A minibinder on the strand edge of a Toprim domain

The binder covered a short strand of the target, a Toprim domain protein from Bacillales, together with the helices and loops on either side. The surface mixed exposed backbone, nonpolar side chains and charges of both signs. All structures and binding effects described here were predicted by computation, and none was measured.

Target sequence: MQKVIIVEGKTDQRRLEEVLAEPVTFLLTHGTLGEEELLRRLLPYEREDVYIFVDADEPGNRLRRLLGRWFPRAKHLYTRKIYREIAHTPLAYLARVLDEAHFAVREEWLLAWERKVNGKERGRRRRRGRNRHFDEEEGSEGRGT

Starting binder, 63 residues: PLEFEEGQRAANTPEAVEAAVRELLRLALKGVEASGARSARIEVTLERDPRGVDVTVRTTLYQ

Folding the sequences together gives this model.
Amino acid sequence: MQKVIIVEGKTDQRRLEEVLAEPVTFLLTHGTLGEEELLRRLLPYEREDVYIFVDADEPGNRLRRLLGRWFPRAKHLYTRKIYREIAHTPLAYLARVLDEAHFAVREEWLLAWERKVNGKERGRRRRRGRNRHFDEEEGSEGRGT
Amino acid sequence: PLEFEEGQRAANTPEAVEAAVRELLRLALKGVEASGARSARIEVTLERDPRGVDVTVRTTLYQ
């Protein structure tokens, strides 16, 4: 079984490949195709280990819904709406998304992700000491009741 | 005509490039078979740079 990522275009593939540490097969939809033609083209991949990673915009959302109907077992990867496109998504964020989906990710992006987390912890340690790690909210348990 | 494309980045070794081409071609041929087209054109493109090889398979289907 081969891992396959469905993306919209070549720039998306190249962006993700900057982060990946293993060979991954990409299927490119090349923007607009008729719905019937797209499904017929992609049907043979139904039994592969399919991941859907499309842009966070209106065309991407439409494509994701269509692909989700044909690939009900496919896994869905997301960028954030504030980034809109995979090609414009920070590499550290893409690394997190791919790492959580169990792709091998380049070590430098794992280290960048760890530094972001440790930087947050380091700032908290400076204020609260070394061992403060449970309480993300200082409020009482009754807040919002 | 209907076109589709698969891509993979491979390490710059004969073995890695061959594996990438084989896998992409396997998927392309499955697509051709499923389409029912009378003929197909399959193009393999290799683009080498210092970090590796960009392998692309593009398929065009004809009625």

The binder's first strand paired with the target's through backbone hydrogen bonds to F26 and L28. Its helix lay across target T25, P44, Y45 and E48, while its other strands reached target K10 and R14. Each design was made from the incumbent, the best design so far, and compared with it.

The first design was F4→S, replacing a ring on the binder's first strand that rested against target R41. This was predicted to diminish binding greatly, and the model could not place the binder reliably. Arginine has a long hydrocarbon stem and a flat head that can both lie against a nonpolar neighbor, and serine probably offered too little surface for either.

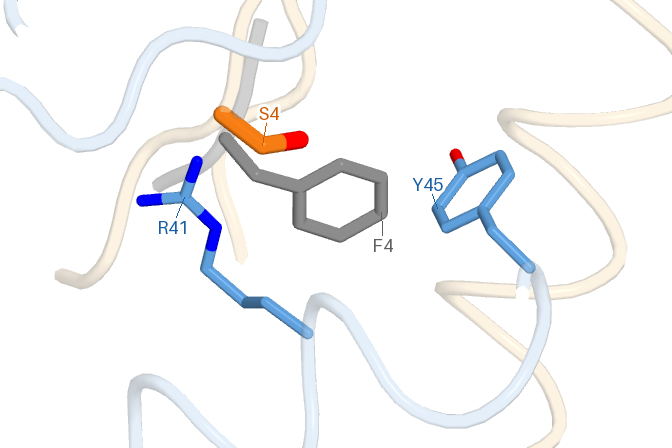
F4→S beside target R41 and Y45, with the old side chain in gray, the new one in orange and the target's residues in blue. In every panel, a dashed line is a polar contact in that particular model; only those that persist from model to model count as bonds in the text.

G7→N + K30→R altered both strand and helix. Binder G7 made a backbone hydrogen bond with target F26, while binder K30 touched target P44 and formed a salt bridge with E48. Predicted binding diminished, with no trustworthy model of the complex. Arginine kept the positive charge, so a side chain added at the glycine was a natural suspect, but the two effects could not be separated.

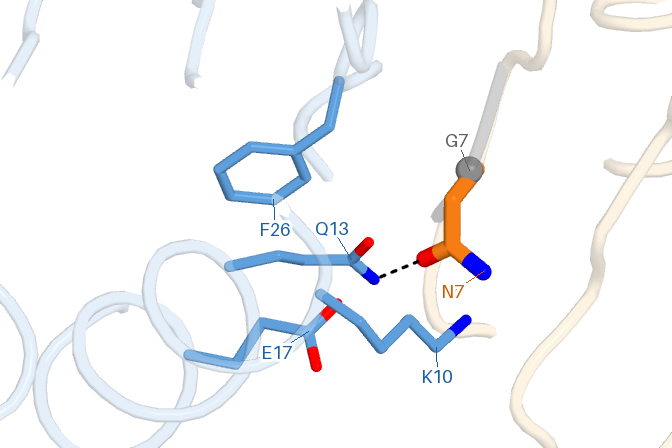
G7→N with target K10, Q13, E17 and F26.

G31→D put an acid where the binder's helix only grazed target P44. The prediction was a steep drop in binding, and the binder's position became uncertain. A glycine can let a helix approach its partner closely, so aspartate may have crowded the gap or forced a charge against the nonpolar proline.

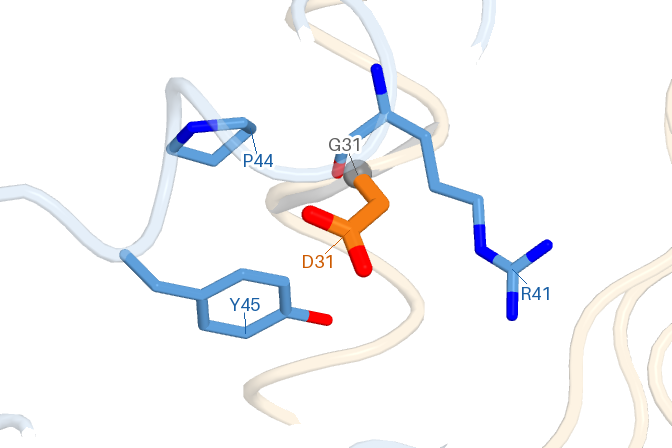
G31→D laid onto the earlier design's pose, near target R41, P44 and Y45.

K30→M changed only the binder lysine that lay against target P44 and paired with E48. It was predicted to diminish binding and gave no dependable arrangement of the two proteins. Methionine has a similar reach but no charge, which suggested that the attraction to E48 mattered.

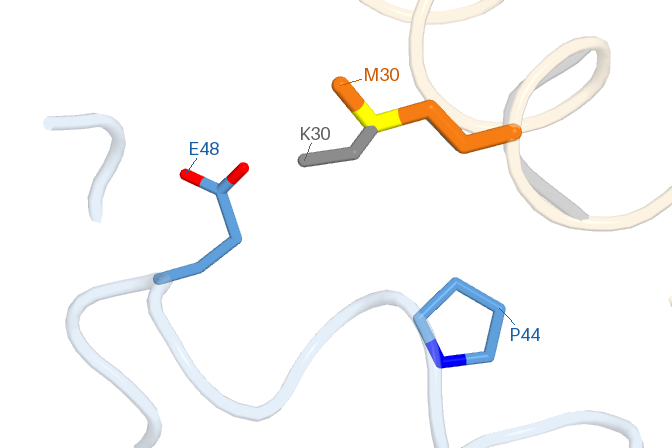
K30→M laid onto the earlier design's pose, with target P44 and E48.

In G7→I + T56→Q, the binder glycine paired with target F26 was replaced along with a third-strand threonine that hydrogen-bonded to target K10. Binding was expected to diminish sharply, and no convincing complex emerged. Branched isoleucine may have obstructed the strand pairing, or the longer glutamine may have been poorly placed for K10.

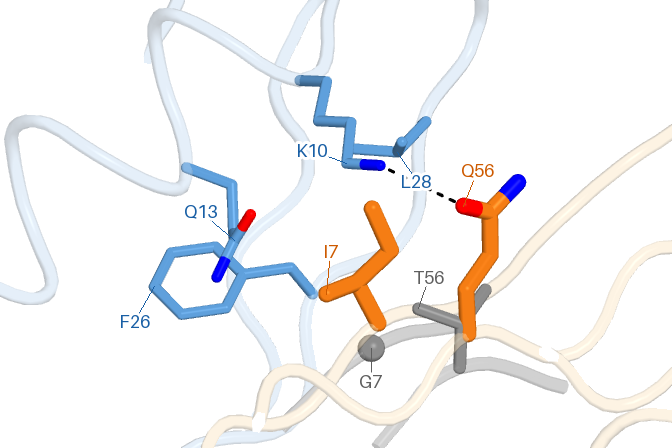
G7→I + T56→Q among target K10, Q13, F26 and L28.

L24→A shortened a side chain on the binder's helix that leaned on target T25. The substitution diminished predicted binding and left the docking unresolved. Alanine probably could not reach T25, costing the helix a point of support on the target strand.

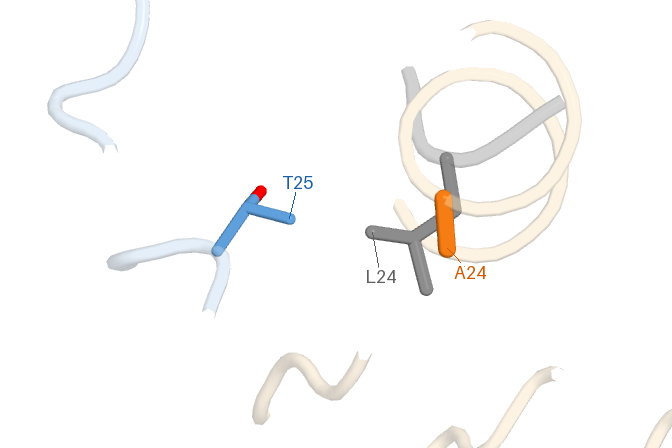
L24→A opposite target T25.

Next came E6→I + Y62→F. Binder E6 hydrogen-bonded to target Y45, whereas binder Y62, on the third strand, had no lasting contact with the target. The pair was predicted to boost binding and became the incumbent. The new I6 settled against target L27, and F62 still made no regular contact. Binder K30 also gained contact with target Y45, while binder D54 lost its salt bridge to target K10. Covering a target leucine with a nonpolar side chain was the likelier source of the gain, though an indirect contribution from F62 remained possible.

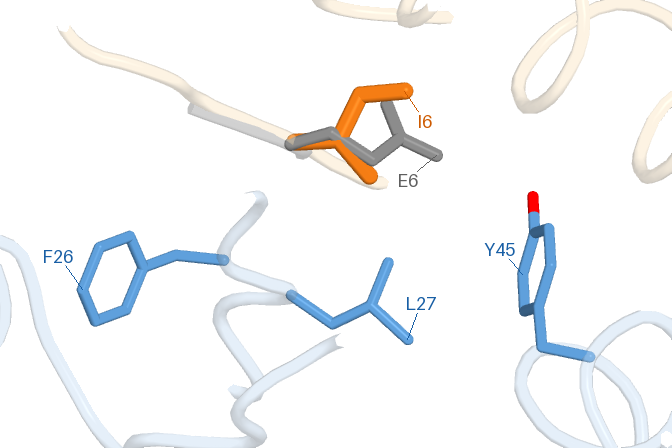
E6→I with target F26, L27 and Y45.

G7→T + Q8→T changed neighbors on the binder's first strand. G7 paired with target F26, and Q8 touched target P23 and V24 and hydrogen-bonded to T25. The two were predicted to diminish binding severely, and the interface could not be modelled with confidence. Threonine usually suits strands, but here it may have been too bulky at position 7, too short at position 8, or both.

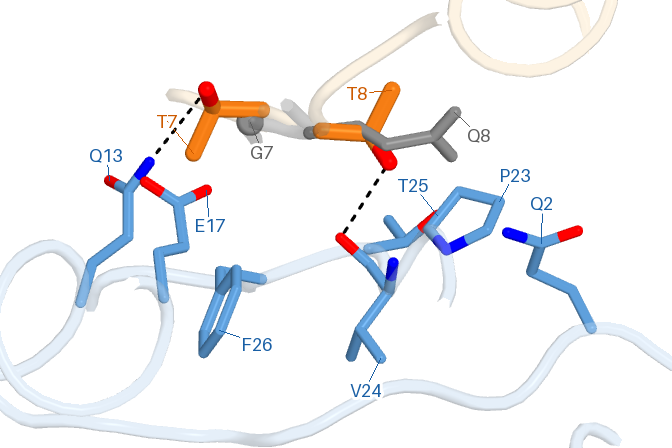
G7→T + Q8→T near target Q13, E17, P23, V24, T25 and F26.

Q8→L + L27→R replaced the same glutamine and a leucine on the binder's helix. That leucine lay against target T25, Y45 and E48, with a backbone hydrogen bond to Y45. A large loss of binding was predicted, without a settled position for the binder. Leucine could not repeat the glutamine's side-chain hydrogen bonding, and arginine brought charge into a partly nonpolar site. Either might have outweighed any attraction to E48.

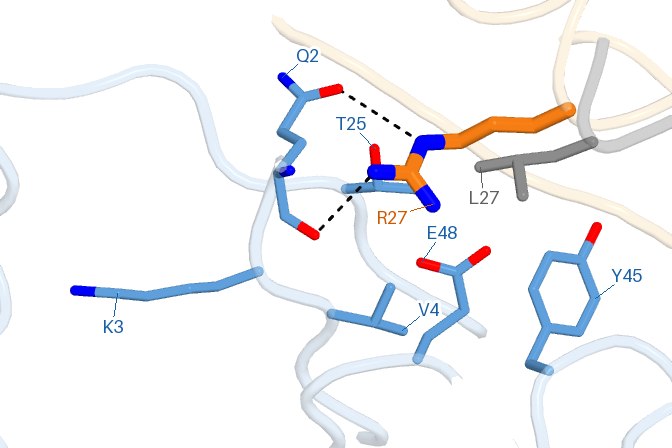
L27→R on the binder, facing target Q2, V4, T25, Y45 and E48.

F4→Q + E23→Y exchanged the binder's ring against target R41 and its helix glutamate against target Q2. Computed binding diminished greatly, and the docking was again unreliable. A polar residue at position 4 echoed the serine result, although the tyrosine could have added to the loss.

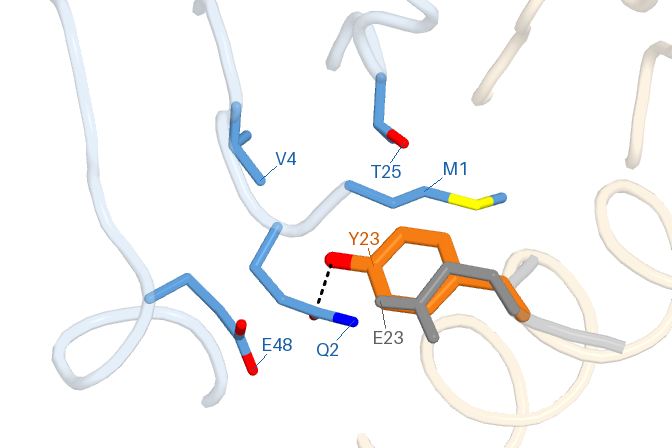
E23→Y near target M1, Q2, V4, T25 and E48.

E23→A + L24→F altered adjacent binder helix residues, which touched target Q2 and T25 respectively. This design was predicted to diminish binding heavily and yielded no credible complex. With the earlier alanine at position 24, it hinted that the space over T25 suited a medium-sized side chain, though removing E23 clouded that reading.

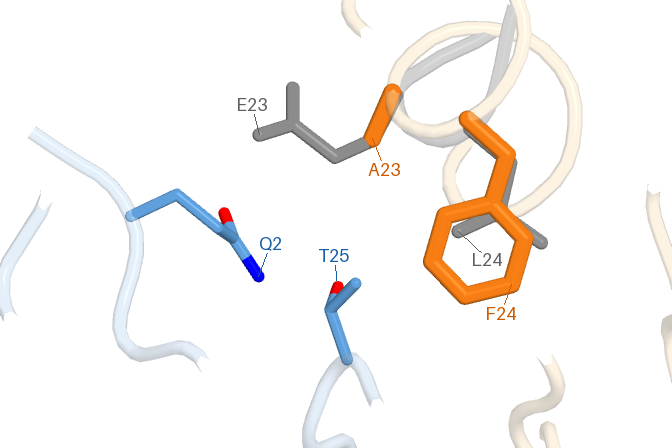
E23→A + L24→F laid onto the earlier design's pose, beside target Q2 and T25.

E5→D shortened a first-strand acid of the binder by one carbon. The glutamate formed a salt bridge with target K10, a backbone hydrogen bond with L28 and a hydrogen bond with H30, and lay against both L28 and H30. The substitution was predicted to boost binding greatly and was carried forward. D5 kept the L28 and H30 contacts but gave up K10. Nearby, binder L2 gained contact with target L33 and took over from binder E3 in hydrogen-bonding to target R41 through its backbone, while binder F4 reached target L42. On the binder's helix, R26 lost its salt bridge to target E48 and K30 lost touch with target Y45. The shorter acid may have let the start of the strand seat better, outweighing the lost salt bridges.

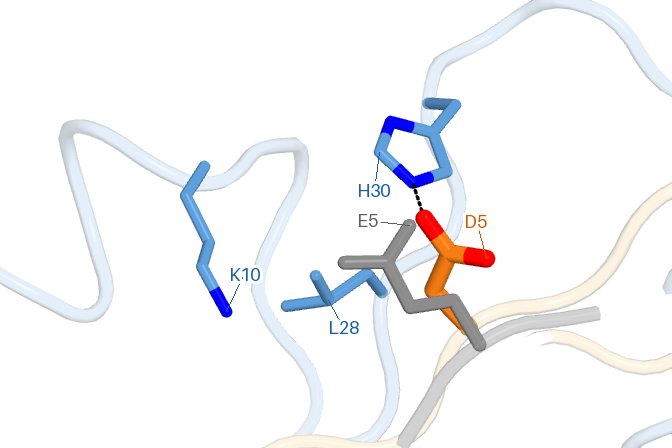
E5→D with target K10, L28 and H30.

E3→P + F4→L followed. Binder E3, in the loop before the strand, only brushed target L33 and R41, while F4 now lay against target R41, L42 and Y45. Together they boosted predicted binding, giving a new incumbent. P3 remained at the fringe of R41, and L4 kept R41 and L42 but not Y45. The contacts alone did not explain the gain. Proline may have stiffened the loop, or leucine may have fitted more comfortably than the ring.

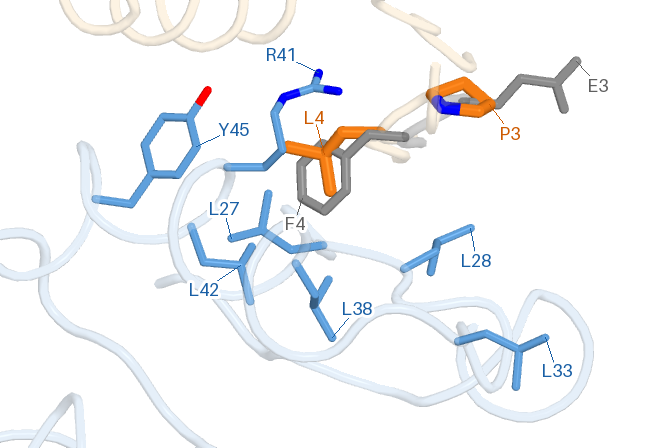
E3→P + F4→L among target L27, L33, L38, R41, L42 and Y45.

I6→L + R9→K made two conservative exchanges on the binder's first strand. I6 touched target L27, and R9 lay along target E17, with hydrogen bonds involving both residues' backbones. Predicted binding was essentially unchanged, so the incumbent stayed. L6 still met target L27, and K9 kept its contact and its own backbone hydrogen bond with E17, losing the bond to that residue's backbone. Binder L4 and K30 gained contact with target L27 and P44, respectively. Similar chemistry apparently served about equally well.

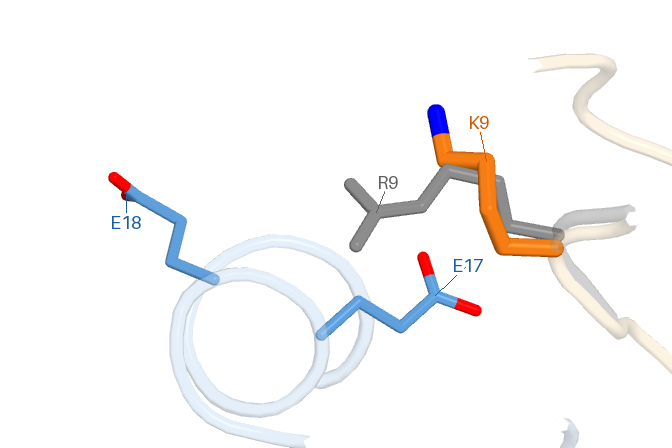
R9→K beside target E17 and E18.

E23→D + L24→N returned to the binder residues resting on target Q2 and T25. The pair was predicted to leave binding about the same and was not kept. D23 had no persistent target contact, N24 hydrogen-bonded to T25, and binder L27 gained contact with target E48. Asparagine is close to leucine in size, and threonine offers a hydroxyl as well as a methyl group, so a polar contact could plausibly stand in for a nonpolar one.

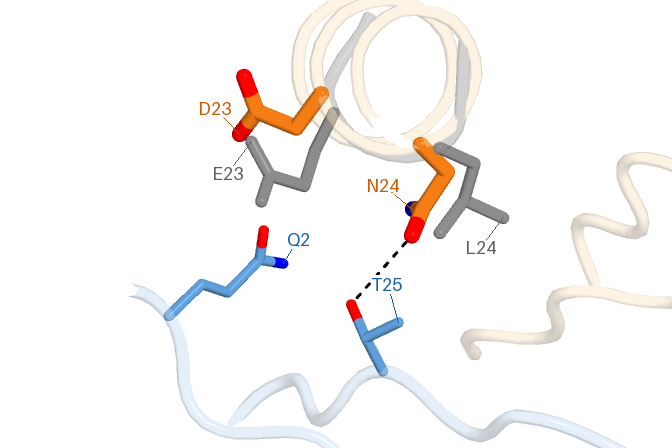
E23→D + L24→N with target Q2 and T25.

I6→W put a much larger side chain where the binder touched target L27. Binding was predicted to hold roughly steady, and isoleucine was retained. The tryptophan spread across target V4, T25, L27 and Y45. Binder L4 shifted from target L42 to target L27, binder K30 and G31 picked up target Y45, and binder Q8 lost target V24. The site evidently had room, but the wider coverage may have been offset by these rearrangements.

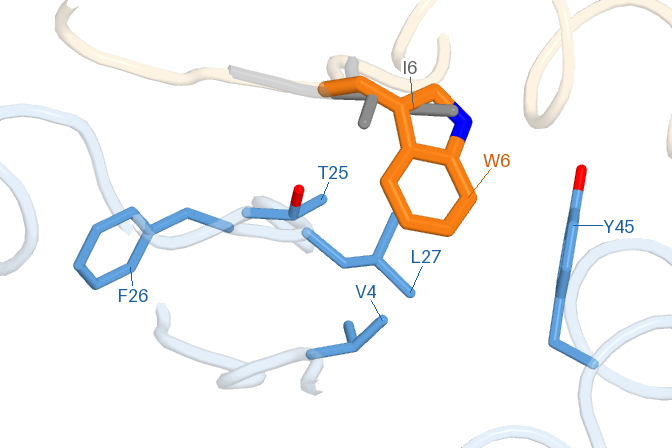
I6→W against target V4, T25, F26, L27 and Y45.

G7→Y + L27→V enlarged the binder residue paired with target F26 and trimmed the binder leucine lying on target T25 and Y45. Binding was predicted to diminish steeply, with no reliable placement of the binder. Tyrosine may have crowded the strand edge, while valine has less reach than leucine and is less favorable in a helix. The loss could not be assigned to either alone.

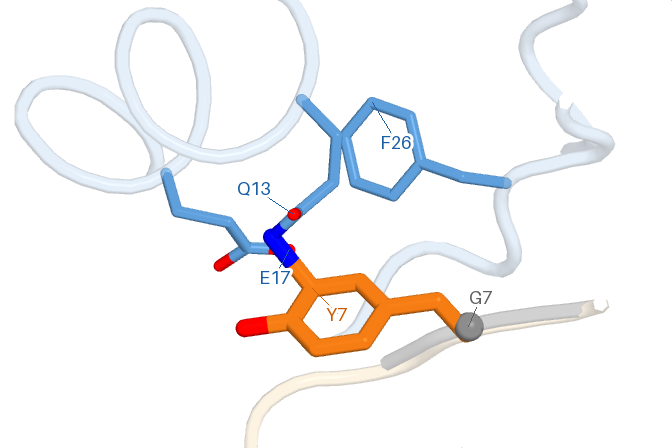
G7→Y near target Q13, E17 and F26.

I6→N + G7→N replaced the binder's side-chain contact with target L27 and the glycine paired with target F26. The prediction was for greatly diminished binding. N6 hydrogen-bonded to target Y45 instead of covering L27, and N7 kept the F26 pairing while touching and hydrogen-bonding to target Q13. Binder L4 moved from target L42 to L27, binder R9 lost its backbone hydrogen bond to target E17, and binder R26 and L27 gained contacts with target E48. The new polar bonds probably did not repay the lost nonpolar contact at position 6 or the disturbance along the strand.

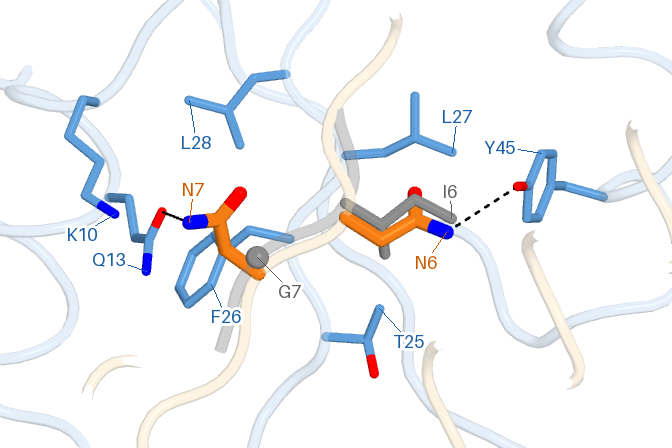
I6→N + G7→N with target K10, Q13, F26, L27, L28 and Y45.

L4→V + G31→A changed the binder leucine against target R41 and L42 and the helix glycine that skimmed target P44 and Y45. This was predicted to diminish binding, and the incumbent stood. V4 of the binder touched target L27, R41 and Y45 but missed L42, while A31 pressed against P44 and Y45. Binder I6 gained target Y45, and binder E23 and R26 hydrogen-bonded to target Q2. However, binder L27 and T59 lost backbone hydrogen bonds to target Y45 and R41, respectively, and binder Q8 lost target V24. Valine may have been too short, or the added methyl may have nudged the helix out of place.

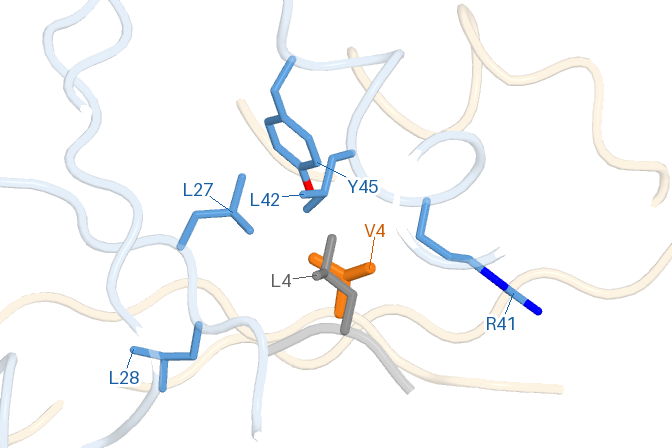
L4→V on the binder, among target L27, L28, R41, L42 and Y45.

The best design overall was the incumbent reached with E3→P + F4→L, which carried E3→P + F4→L + E5→D + E6→I + Y62→F relative to the start. It was predicted to bind far better than the starting binder, and its interface was modelled with confidence.

Final binder: PLPLDIGQRAANTPEAVEAAVRELLRLALKGVEASGARSARIEVTLERDPRGVDVTVRTTLFQ

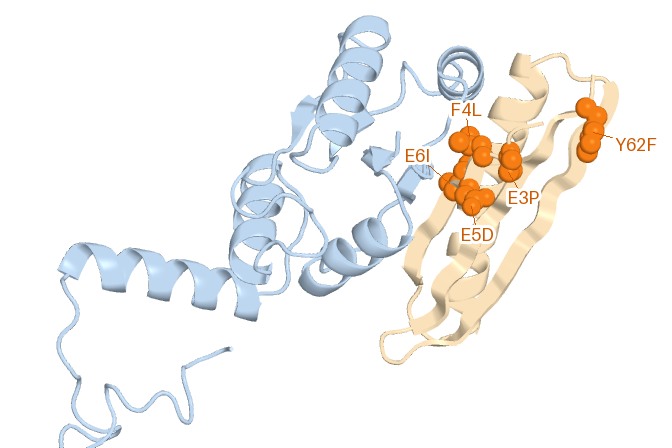
The whole final complex, with the target in pale blue, the binder in pale orange and the side chains that differ from the start as orange spheres.

For this target, the predictions favored a binder strand paired with target F26 and L28 and fitted closely on both sides. Binder position 4 did best with a sizeable nonpolar residue, such as leucine, against target R41 and L42, and poorly in designs with serine, glutamine or valine. At position 5, aspartate beside target H30 gave the clearest gain from a single substitution. Position 6 favored nonpolar cover for target L27, with isoleucine, leucine and tryptophan all accommodated. Glycine was the safest choice at position 7, since every design replacing it lost predicted binding, although each also carried another substitution. Glutamine at position 8, bonded to target T25, was favored with the same caveat, and position 9 accepted arginine or lysine beside target E17.

On the binder's helix, the predictions favored a medium-sized residue at position 24 over target T25, a positive charge at 30 near target E48, and glycine at 31 beside target P44. Leucine at 27, against target T25 and Y45, also looked worth keeping, though it was never changed alone. The binder's E47 and D54 met target R14 and K10 in the final model, but their importance was untested. The choices to avoid were small or polar residues at position 4, added bulk at 7 and an acid at 31, and extra hydrogen bonds or wider contact did not by themselves mean better predicted binding.